Substitutions in a nanobody against an ABM domain-containing protein

The target is an ABM domain-containing protein from Hyphomicrobiales.

Target sequence: MQSKVIELVSFSLKPSADPGAFLSDNAAVEAFCRGQEGFVSRRLSRDDNGGWVDCVEWESMEAAQAAAKAIGKAEGVGPWLAAIDMDGLAMRHLTVQAAL

Starting nanobody, numbered sequentially along the chain rather than by an antibody scheme: QVQLVESGGGVVQPGRSLRLSCAASGSPFIFATMGWYRQAPGKQRELVASINTLTGTTNYADSVKGRFTISRDNSKNTMYLQMNSLKPEDTAVYYCYAPEFDWFNPGSPDGETYWGQGTQVTVSS

Here is the predicted structure of the unmutated complex.
Amino acid sequence: MQSKVIELVSFSLKPSADPGAFLSDNAAVEAFCRGQEGFVSRRLSRDDNGGWVDCVEWESMEAAQAAAKAIGKAEGVGPWLAAIDMDGLAMRHLTVQAAL
Amino acid sequence: QVQLVESGGGVVQPGRSLRLSCAASGSPFIFATMGWYRQAPGKQRELVASINTLTGTTNYADSVKGRFTISRDNSKNTMYLQMNSLKPEDTAVYYCYAPEFDWFNPGSPDGETYWGQGTQVTVSS
Repeated sequence: MQSKVIELVSFSLKPSADPGAFLSDNAAVEAFCRGQEGFVSRRLSRDDNGGWVDCVEWESMEAAQAAAKAIGKAEGVGPWLAAIDMDGLAMRHLTVQAAL
Repeated sequence: QVQLVESGGGVVQPGRSLRLSCAASGSPFIFATMGWYRQAPGKQRELVASINTLTGTTNYADSVKGRFTISRDNSKNTMYLQMNSLKPEDTAVYYCYAPEFDWFNPGSPDGETYWGQGTQVTVSS
């Protein structure tokens, strides 16, 4: 039985990016996630200081890895990815130890 | 299947210009890193230029800095190499390349690399 995985991504947008457009472009990422085997849930959140967190739950690390390779081929995700300041992006994968 | 197809090569005189194109097919637009290698007869392939459209980073070999410019047209899923002030030593087969995108490492080429079949550039009198 594989353990569920939380993919936790923190980032800021590029100074030139519009947060409203970023949220609009997010629809393509939602569609991508719904089609991915092993997708469980996703929450895209922001703080008051322009920090963003994308928290995705996967059924397994293998599902997370497969999605990571597939998202670059997904229709419409380019603008969403292009808005992210990749220099400051941090990503962690966490194995779920307990859940309610 | 992802395929990269180069075009724009040819025979030109020194000091002239060419523009190479690389069209990607069988994949959505998002190759975050793309670039050009070249290989002269009897030599190893060498990096000429690369671009990361997500970070805006470009890299150029010292031998082409100031003469070559890499760019990408997101609307046409096409990458270009503008080659100005061509010299005989630029004679080579030019290969388009694109590493497979991986969200786990979006700033670096880390997966399988796709290559074009090459286009010949010859600079001679």

All structures and binding effects described here were computed, and none were measured.

Trial 1. The starting design, as the first incumbent, received I30V in CDR1 and F104R in CDR3. I30 had packed against the target's G72, G78 and L81, and F104 against its M61, A64, Q65, A68, M91 and H93. Applied to this binder, the pair was predicted to be highly detrimental to binding. No reliable pose emerged. Valine only trims a methyl group, whereas arginine brings a charge to a largely nonpolar patch, making F104R the likelier culprit.

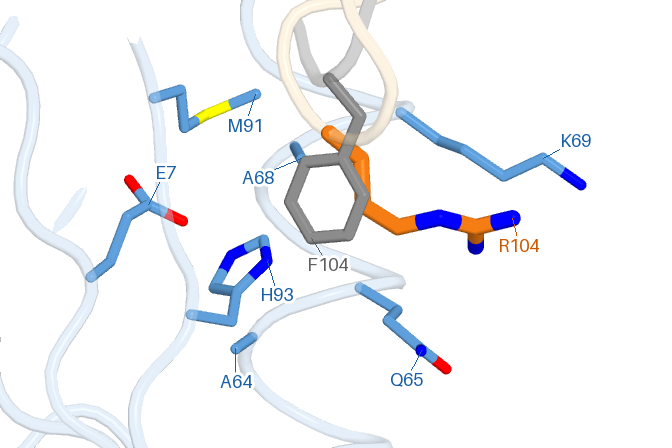
F104R near target A64, Q65, A68, M91 and H93, with the old side chain gray, the new one orange and target residues blue. Only one of the repeated predictions is pictured each time, with dashes for its possible hydrogen bonds; some don't hold up in repeat predictions, and the text doesn't count them.

Trial 2. I30P and F104L changed the same two residues, one lying against target G72, G78 and L81, the other between a target helix and strand. In the model, these substitutions strongly disfavored binding, and the nanobody found no convincing placement. Proline restricts the backbone, and leucine is nonpolar but lacks a broad, flat ring. Either could have loosened the fit.

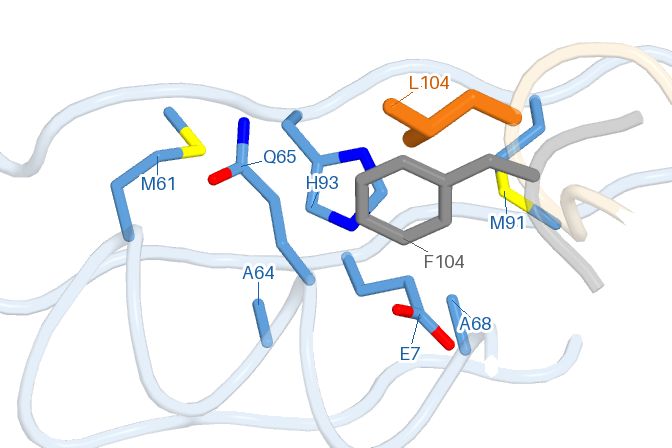
F104L beside target M61, A64, A68, M91 and H93.

Trial 3. L54R in CDR2 was combined with E100M, D102E and F104M in CDR3. L54 had packed on target M86 and made a backbone hydrogen bond to target K14. E100 and D102 had formed salt bridges with the target's K73 and K69, respectively, and F104 had covered the patch around its M91. As a variant of the incumbent, this was predicted to be a far weaker binder. Its pose was uncertain. Losing an acid and a ring while placing a positive charge near the target's K14 offered several possible causes.

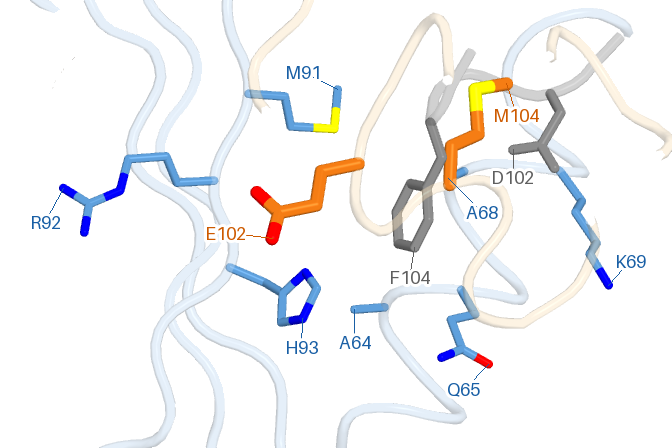
F104M and D102E with target Q65, A68, K69, M91 and H93.

Trial 4. The substitutions were L54I, F101M, D102E and F104K. F101, in CDR3, had rested on the target's helical I71, G72 and L81, while L54 had met target M86 and K14, D102 target K69, and F104 the patch around target M91. According to the prediction, the set made the binder much worse at holding the target. No dependable complex was obtained. Exchanging two rigid rings for flexible chains, one of them charged, may have cost too much packing.

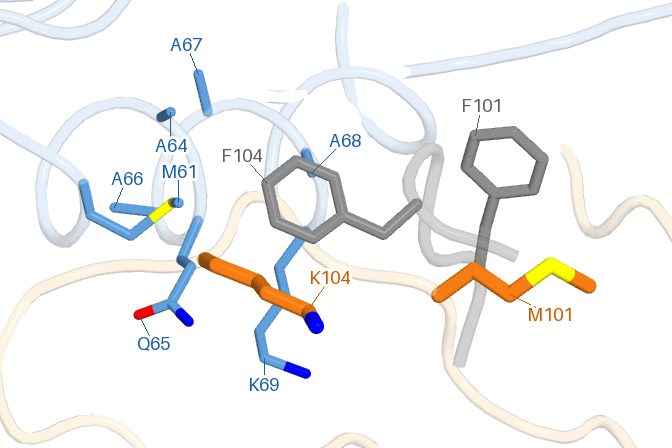
F101M and F104K, laid onto the earlier design's pose, near target M61, A64, Q65, A68 and K69.

Trial 5. S27D, L54G, D102N and W103L spanned all three CDRs. S27 had made no lasting contact, L54 had lain on target M86, and D102 had paired with target K69. W103 had packed against the target's V9, A68, W80, L81, M86, L89 and M91, with hydrogen bonds to its E7 and the backbone of its A68. The modelled interface after these changes was plausibly far less stable, and no pose could be trusted. Leucine can neither fill a tryptophan's space nor donate a side-chain hydrogen bond, so W103L was a natural suspect, though it was not tested alone.

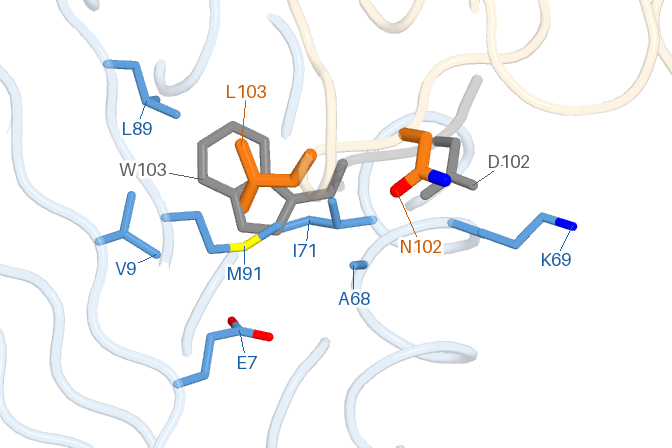
W103L and D102N among target E7, V9, A68, K69, L89 and M91.

Trial 6. L54W and F101Y enlarged two residues that had packed on target M86 and on target I71, G72 and L81, respectively. Their predicted fit to the target was likely much worse than the incumbent's. The binding arrangement was left unresolved. Tryptophan may have been too bulky, or the tyrosine hydroxyl may have been unwelcome on a nonpolar surface.

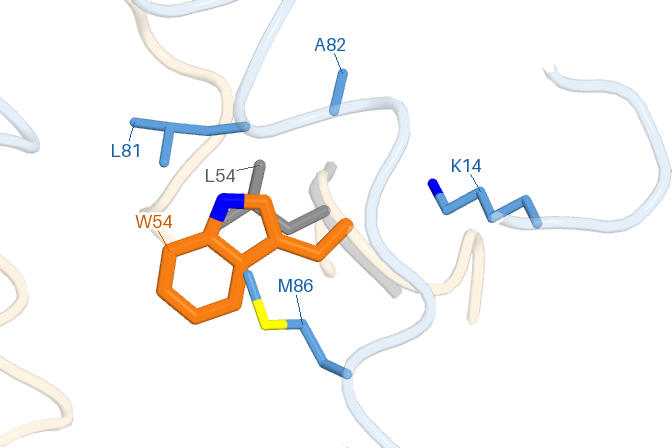
L54W near target K14, L81, A82 and M86.

Trial 7. S27R and P28G in CDR1 accompanied D102E and P106V in CDR3. S27 had lacked a steady partner, P28 had touched target A74, D102 had paired with target K69, and P106 had packed on target M86. Together, the four were predicted to be very harmful to binding, and the model settled on no clear pose. Removing two prolines could have relaxed the shapes of both loops, and the longer acid could have misaligned the salt bridge.

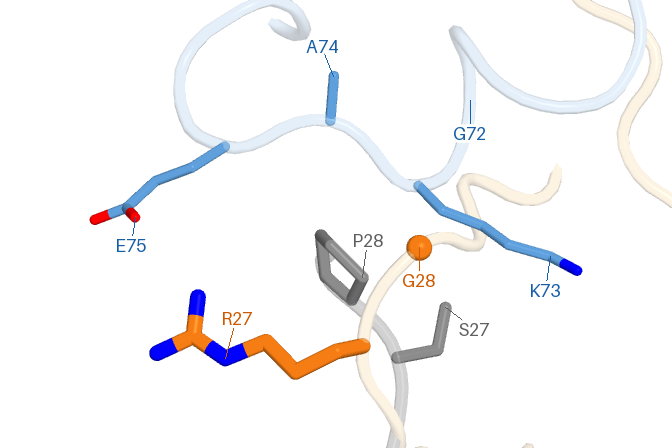
P28G and S27R, laid onto the earlier design's pose, near target G72, K73, A74 and E75.

Trial 8. F104R was tried alone, replacing the ring that had lain against target M61, A64, Q65, A68, M91 and H93. This substitution in the binding region was computed to disfavor binding strongly. Again there was no credible pose. F104R was thus enough to produce a loss like that of trial 1, probably because a flexible, charged chain is a poor stand-in for a ring on this patch.

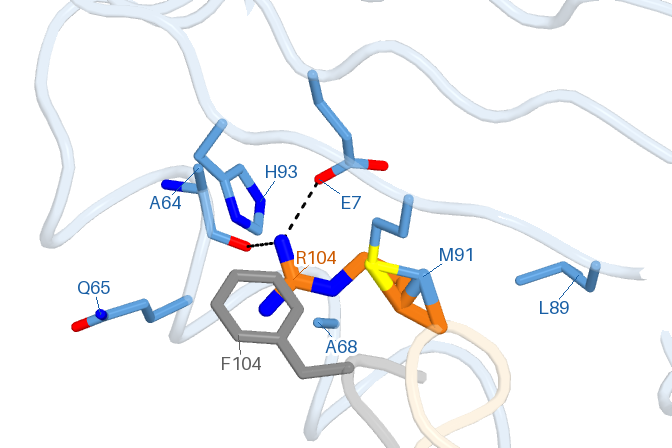
F104R with target E7, Q65, A68, M91 and H93.

Trial 9. F29T and I30V in CDR1 were joined by T57R in CDR2 and G107F in CDR3. Of the old residues, only I30 had made steady contacts, with target G72, G78 and L81. This variant was predicted to be a stronger binder and became the incumbent. T29 grazed target G72 and K73, and V30 packed on target G72 and L81 while forming a backbone-to-backbone hydrogen bond with that glycine. R57 made a salt bridge with target D87, and F107 packed on target M86. The gain plausibly came from adding contacts around an intact CDR3 core, but no single substitution could be credited.

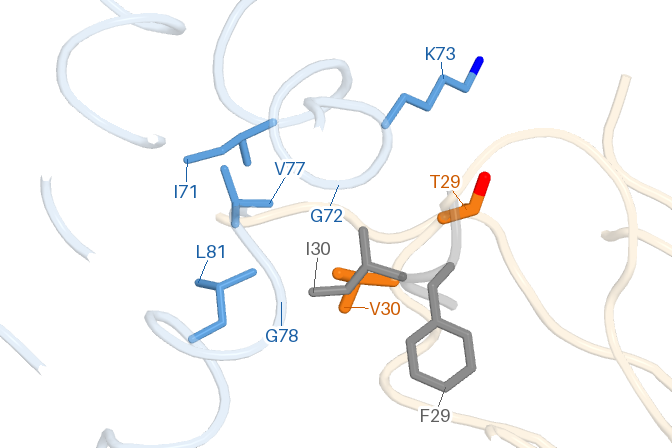
I30V and F29T beside target G72, K73, G78 and L81.

Trial 10. L54F changed the CDR2 residue that had packed on target M86 and hydrogen-bonded through its backbone to target K14. According to the prediction, it made the binder better at holding the target, and it was carried forward. F54 kept both contacts and also reached target L81. The ring probably covered more of this nonpolar surface than leucine had. Tryptophan, larger still, had been tried only together with F101Y, so the size limit here remained unknown.

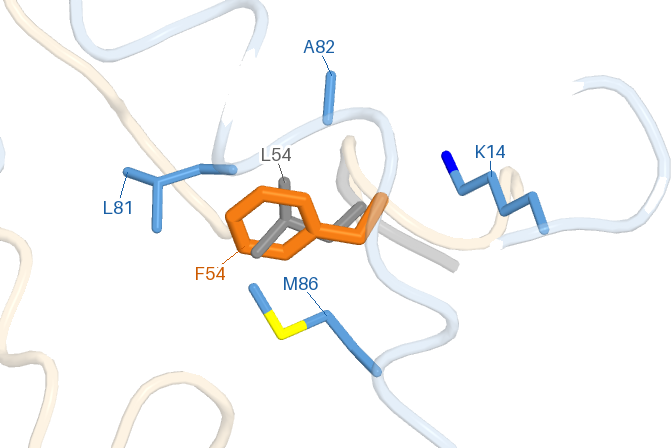
L54F beside target K14, L81 and M86.

Trial 11. D102E and W103F altered neighbors in CDR3. D102 had paired with target K69 in the starting design, and W103 sat among the incumbent's contacts with target V9, A68, W80, L81, M86, L89 and M91. The resulting interface was predicted to be far less stable, with no well-defined pose. Phenylalanine may have underfilled the tryptophan's pocket. However, every variant containing D102E had fared badly, so the longer acid could not be cleared.

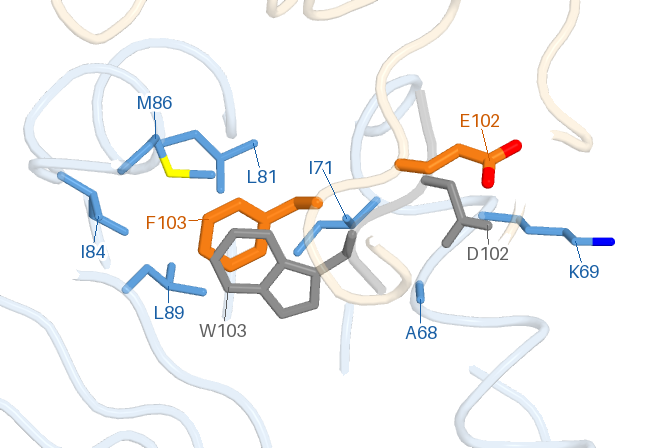
W103F and D102E near target A68, K69, L81, M86 and L89.

Trial 12. F101S replaced the ring that had packed on target I71, G72 and L81. Its computed fit was likely far poorer than the incumbent's, and the nanobody could no longer be placed with confidence. A small, polar serine would leave that nonpolar stretch uncovered. As a lone change, it gave direct support for the importance of F101.

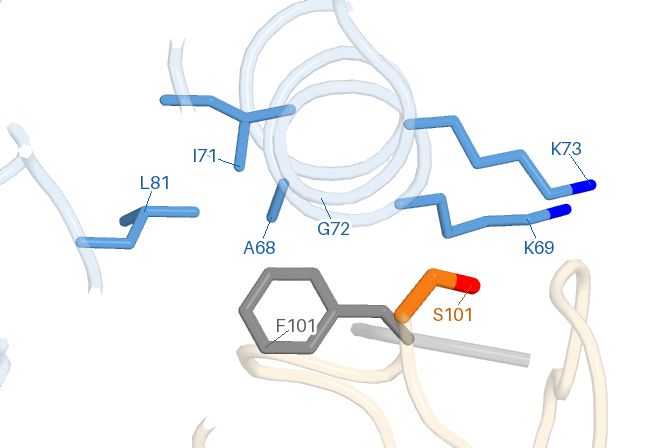
F101S facing target I71, G72 and L81.

Trial 13. P99I and P109E replaced two CDR3 prolines, neither of which had consistently touched the target. Applied to this binder, the pair was predicted to be beneficial for binding, and the variant became the incumbent. The new residues made no steady contact either. Elsewhere, F101 gained target M86 and W103 gained target I84, while F54 lost target L81 and F101 lost target G72. The loop may have settled differently without the prolines, but the contacts did not clearly explain the gain.

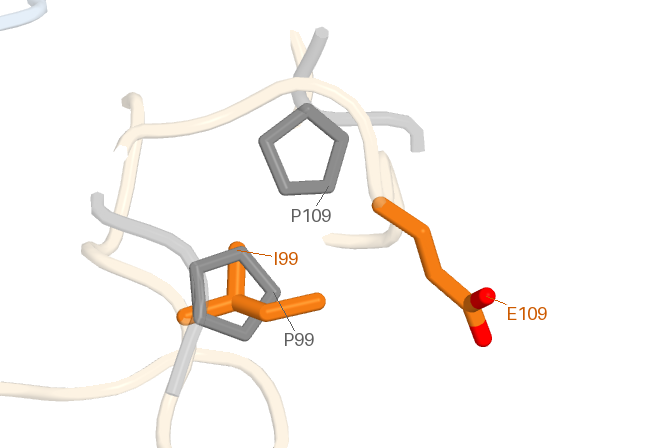
P99I and P109E, with no target residue close enough to be drawn.

Trial 14. P28T changed a CDR1 residue that by now only brushed target G72 and K73. The substitution had a roughly neutral influence on predicted binding and was not kept. T28 lightly touched the same residues, along with target A74 and E75. Such glancing contacts at the rim probably contributed little.

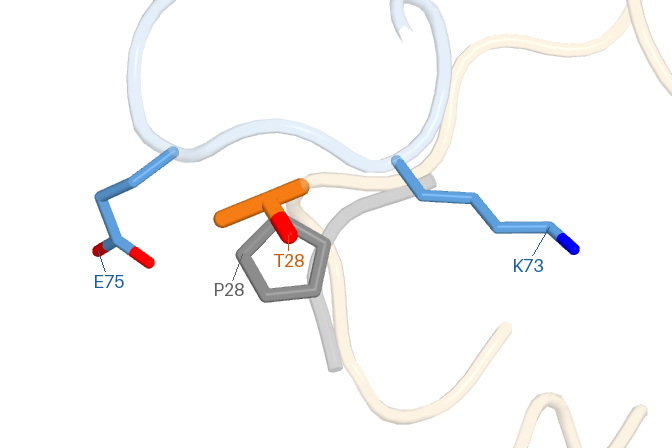
P28T near target K73 and E75.

Trial 15. D102I replaced an aspartate that had only slight contact with target A68 and K69 in the incumbent. The variant was predicted to be a much weaker binder. I102 packed on target A68, and F54 regained target L81, so the contacts did not account for the loss. The aspartate may have supported the loop's shape or offset the charge of the target's nearby lysines, neither of which requires close contact.

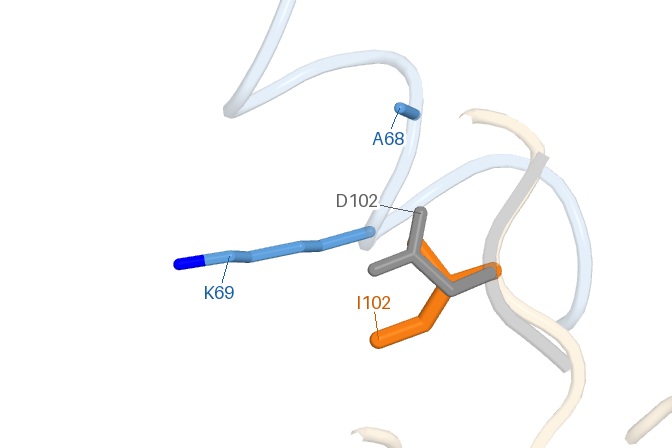
D102I beside target A68 and K69.

Trial 16. P28T and F104R were applied together. P28 had grazed target G72 and K73, and F104 still packed on target M61, A64, Q65, A68, M91 and H93. According to the prediction, they made the binder worse at holding the target. This time a pose survived: T28 touched what proline had, and R104 retained target Q65, A68, M91 and H93 but lost M61 and A64. Since P28T alone had been about neutral, the arginine's poorer coverage was the likely cause. The improved incumbent seemed to tolerate it better than the starting design had.

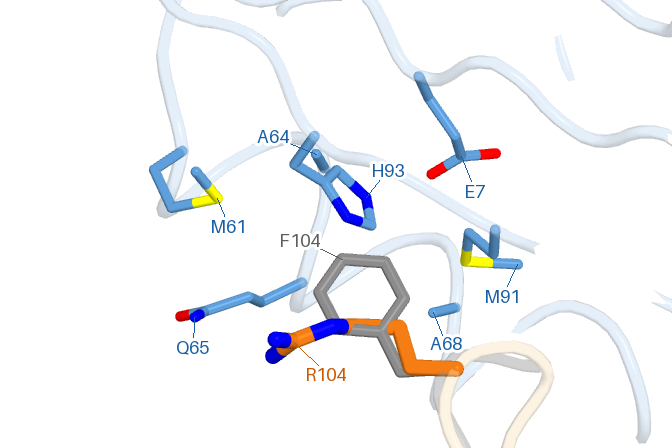
F104R among target M61, A64, Q65, A68, M91 and H93.

Trial 17. T29R lengthened a CDR1 side chain that had been in faint contact with target G72 and K73. The modelled interface was plausibly about as stable as before, and the incumbent stayed. R29 packed against target K73. Any benefit from that packing may have been offset by bringing two positive charges together.

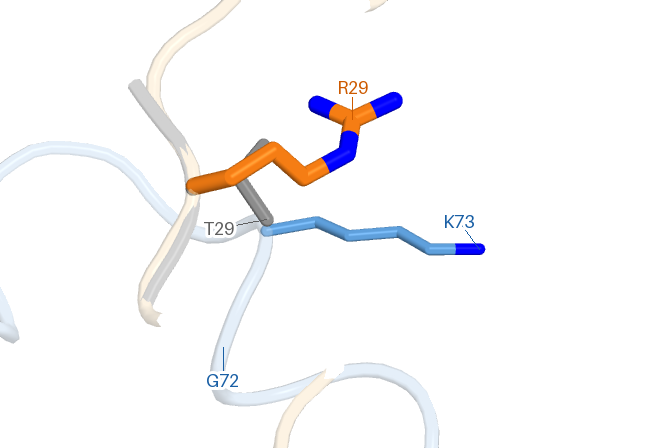
T29R near target G72 and K73.

Trial 18. F104Y added a hydroxyl to the ring that lay against target M61, A64, Q65, A68, M91 and H93. Its predicted fit was likely worse than the incumbent's, and it was dropped. Y104 kept most of the packing and formed hydrogen bonds to target E7 and H93 and to the backbone of target A64 and Q65, while F54 regained target L81. These extra contacts did not explain the decline. Burying a hydroxyl means stripping away its water, a cost the new bonds may not have repaid.

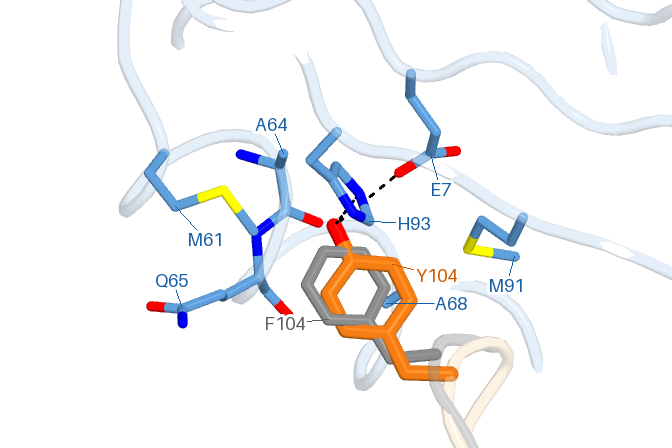
F104Y with target E7, A64, Q65, M91 and H93.

The best design was the incumbent from trial 13, carrying F29T, I30V, L54F, T57R, P99I, G107F and P109E. It was predicted to bind far better than the starting nanobody, with a confidently modelled interface.

Final sequence: QVQLVESGGGVVQPGRSLRLSCAASGSPTVFATMGWYRQAPGKQRELVASINTFTGRTNYADSVKGRFTISRDNSKNTMYLQMNSLKPEDTAVYYCYAIEFDWFNPFSEDGETYWGQGTQVTVSS

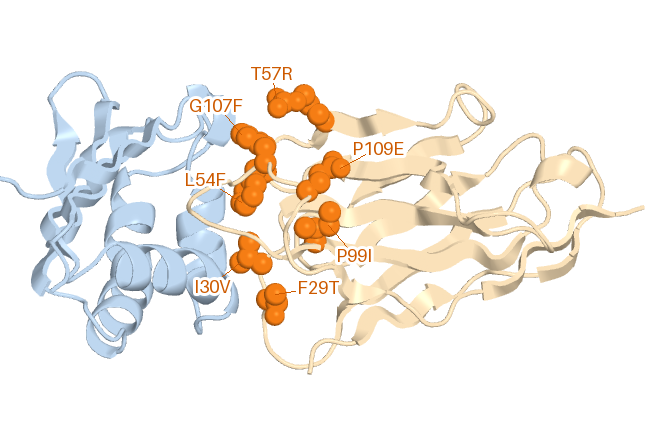
The whole final complex, with the target pale blue, the binder pale orange and the side chains that differ from the start as orange spheres.

The predictions favored a binder built around three aromatic residues in CDR3. W103 filled a nonpolar pocket lined by target V9, A68, W80, L81, I84, M86, L89 and M91, and hydrogen-bonded to target E7 and the backbone of A68. F101 covered target I71, L81 and M86. F104 spanned the target's helix and strand from M61 to H93, where plain phenylalanine was preferred to both arginine and tyrosine.

Around this core, the favored design placed nonpolar side chains on the target's L81 and M86: V30 on the former, and F54, P106 and F107 on the latter. Complementary charges completed the interface, with binder R57 opposite target D87 and binder E100 opposite target K73. Aspartate at binder position 102 was worth keeping despite its slight contact, and isoleucine at 99 with glutamate at 109 helped as a pair, apparently indirectly. Binder positions 28 and 29 tolerated the single changes tried, without clear gain.

The predictions argued against shrinking the core aromatics, putting polar or charged groups at binder positions 101 and 104, and replacing D102 with a nonpolar residue. They also cautioned against judging a substitution by its new contacts alone, since added hydrogen bonds or packing sometimes accompanied weaker predicted binding.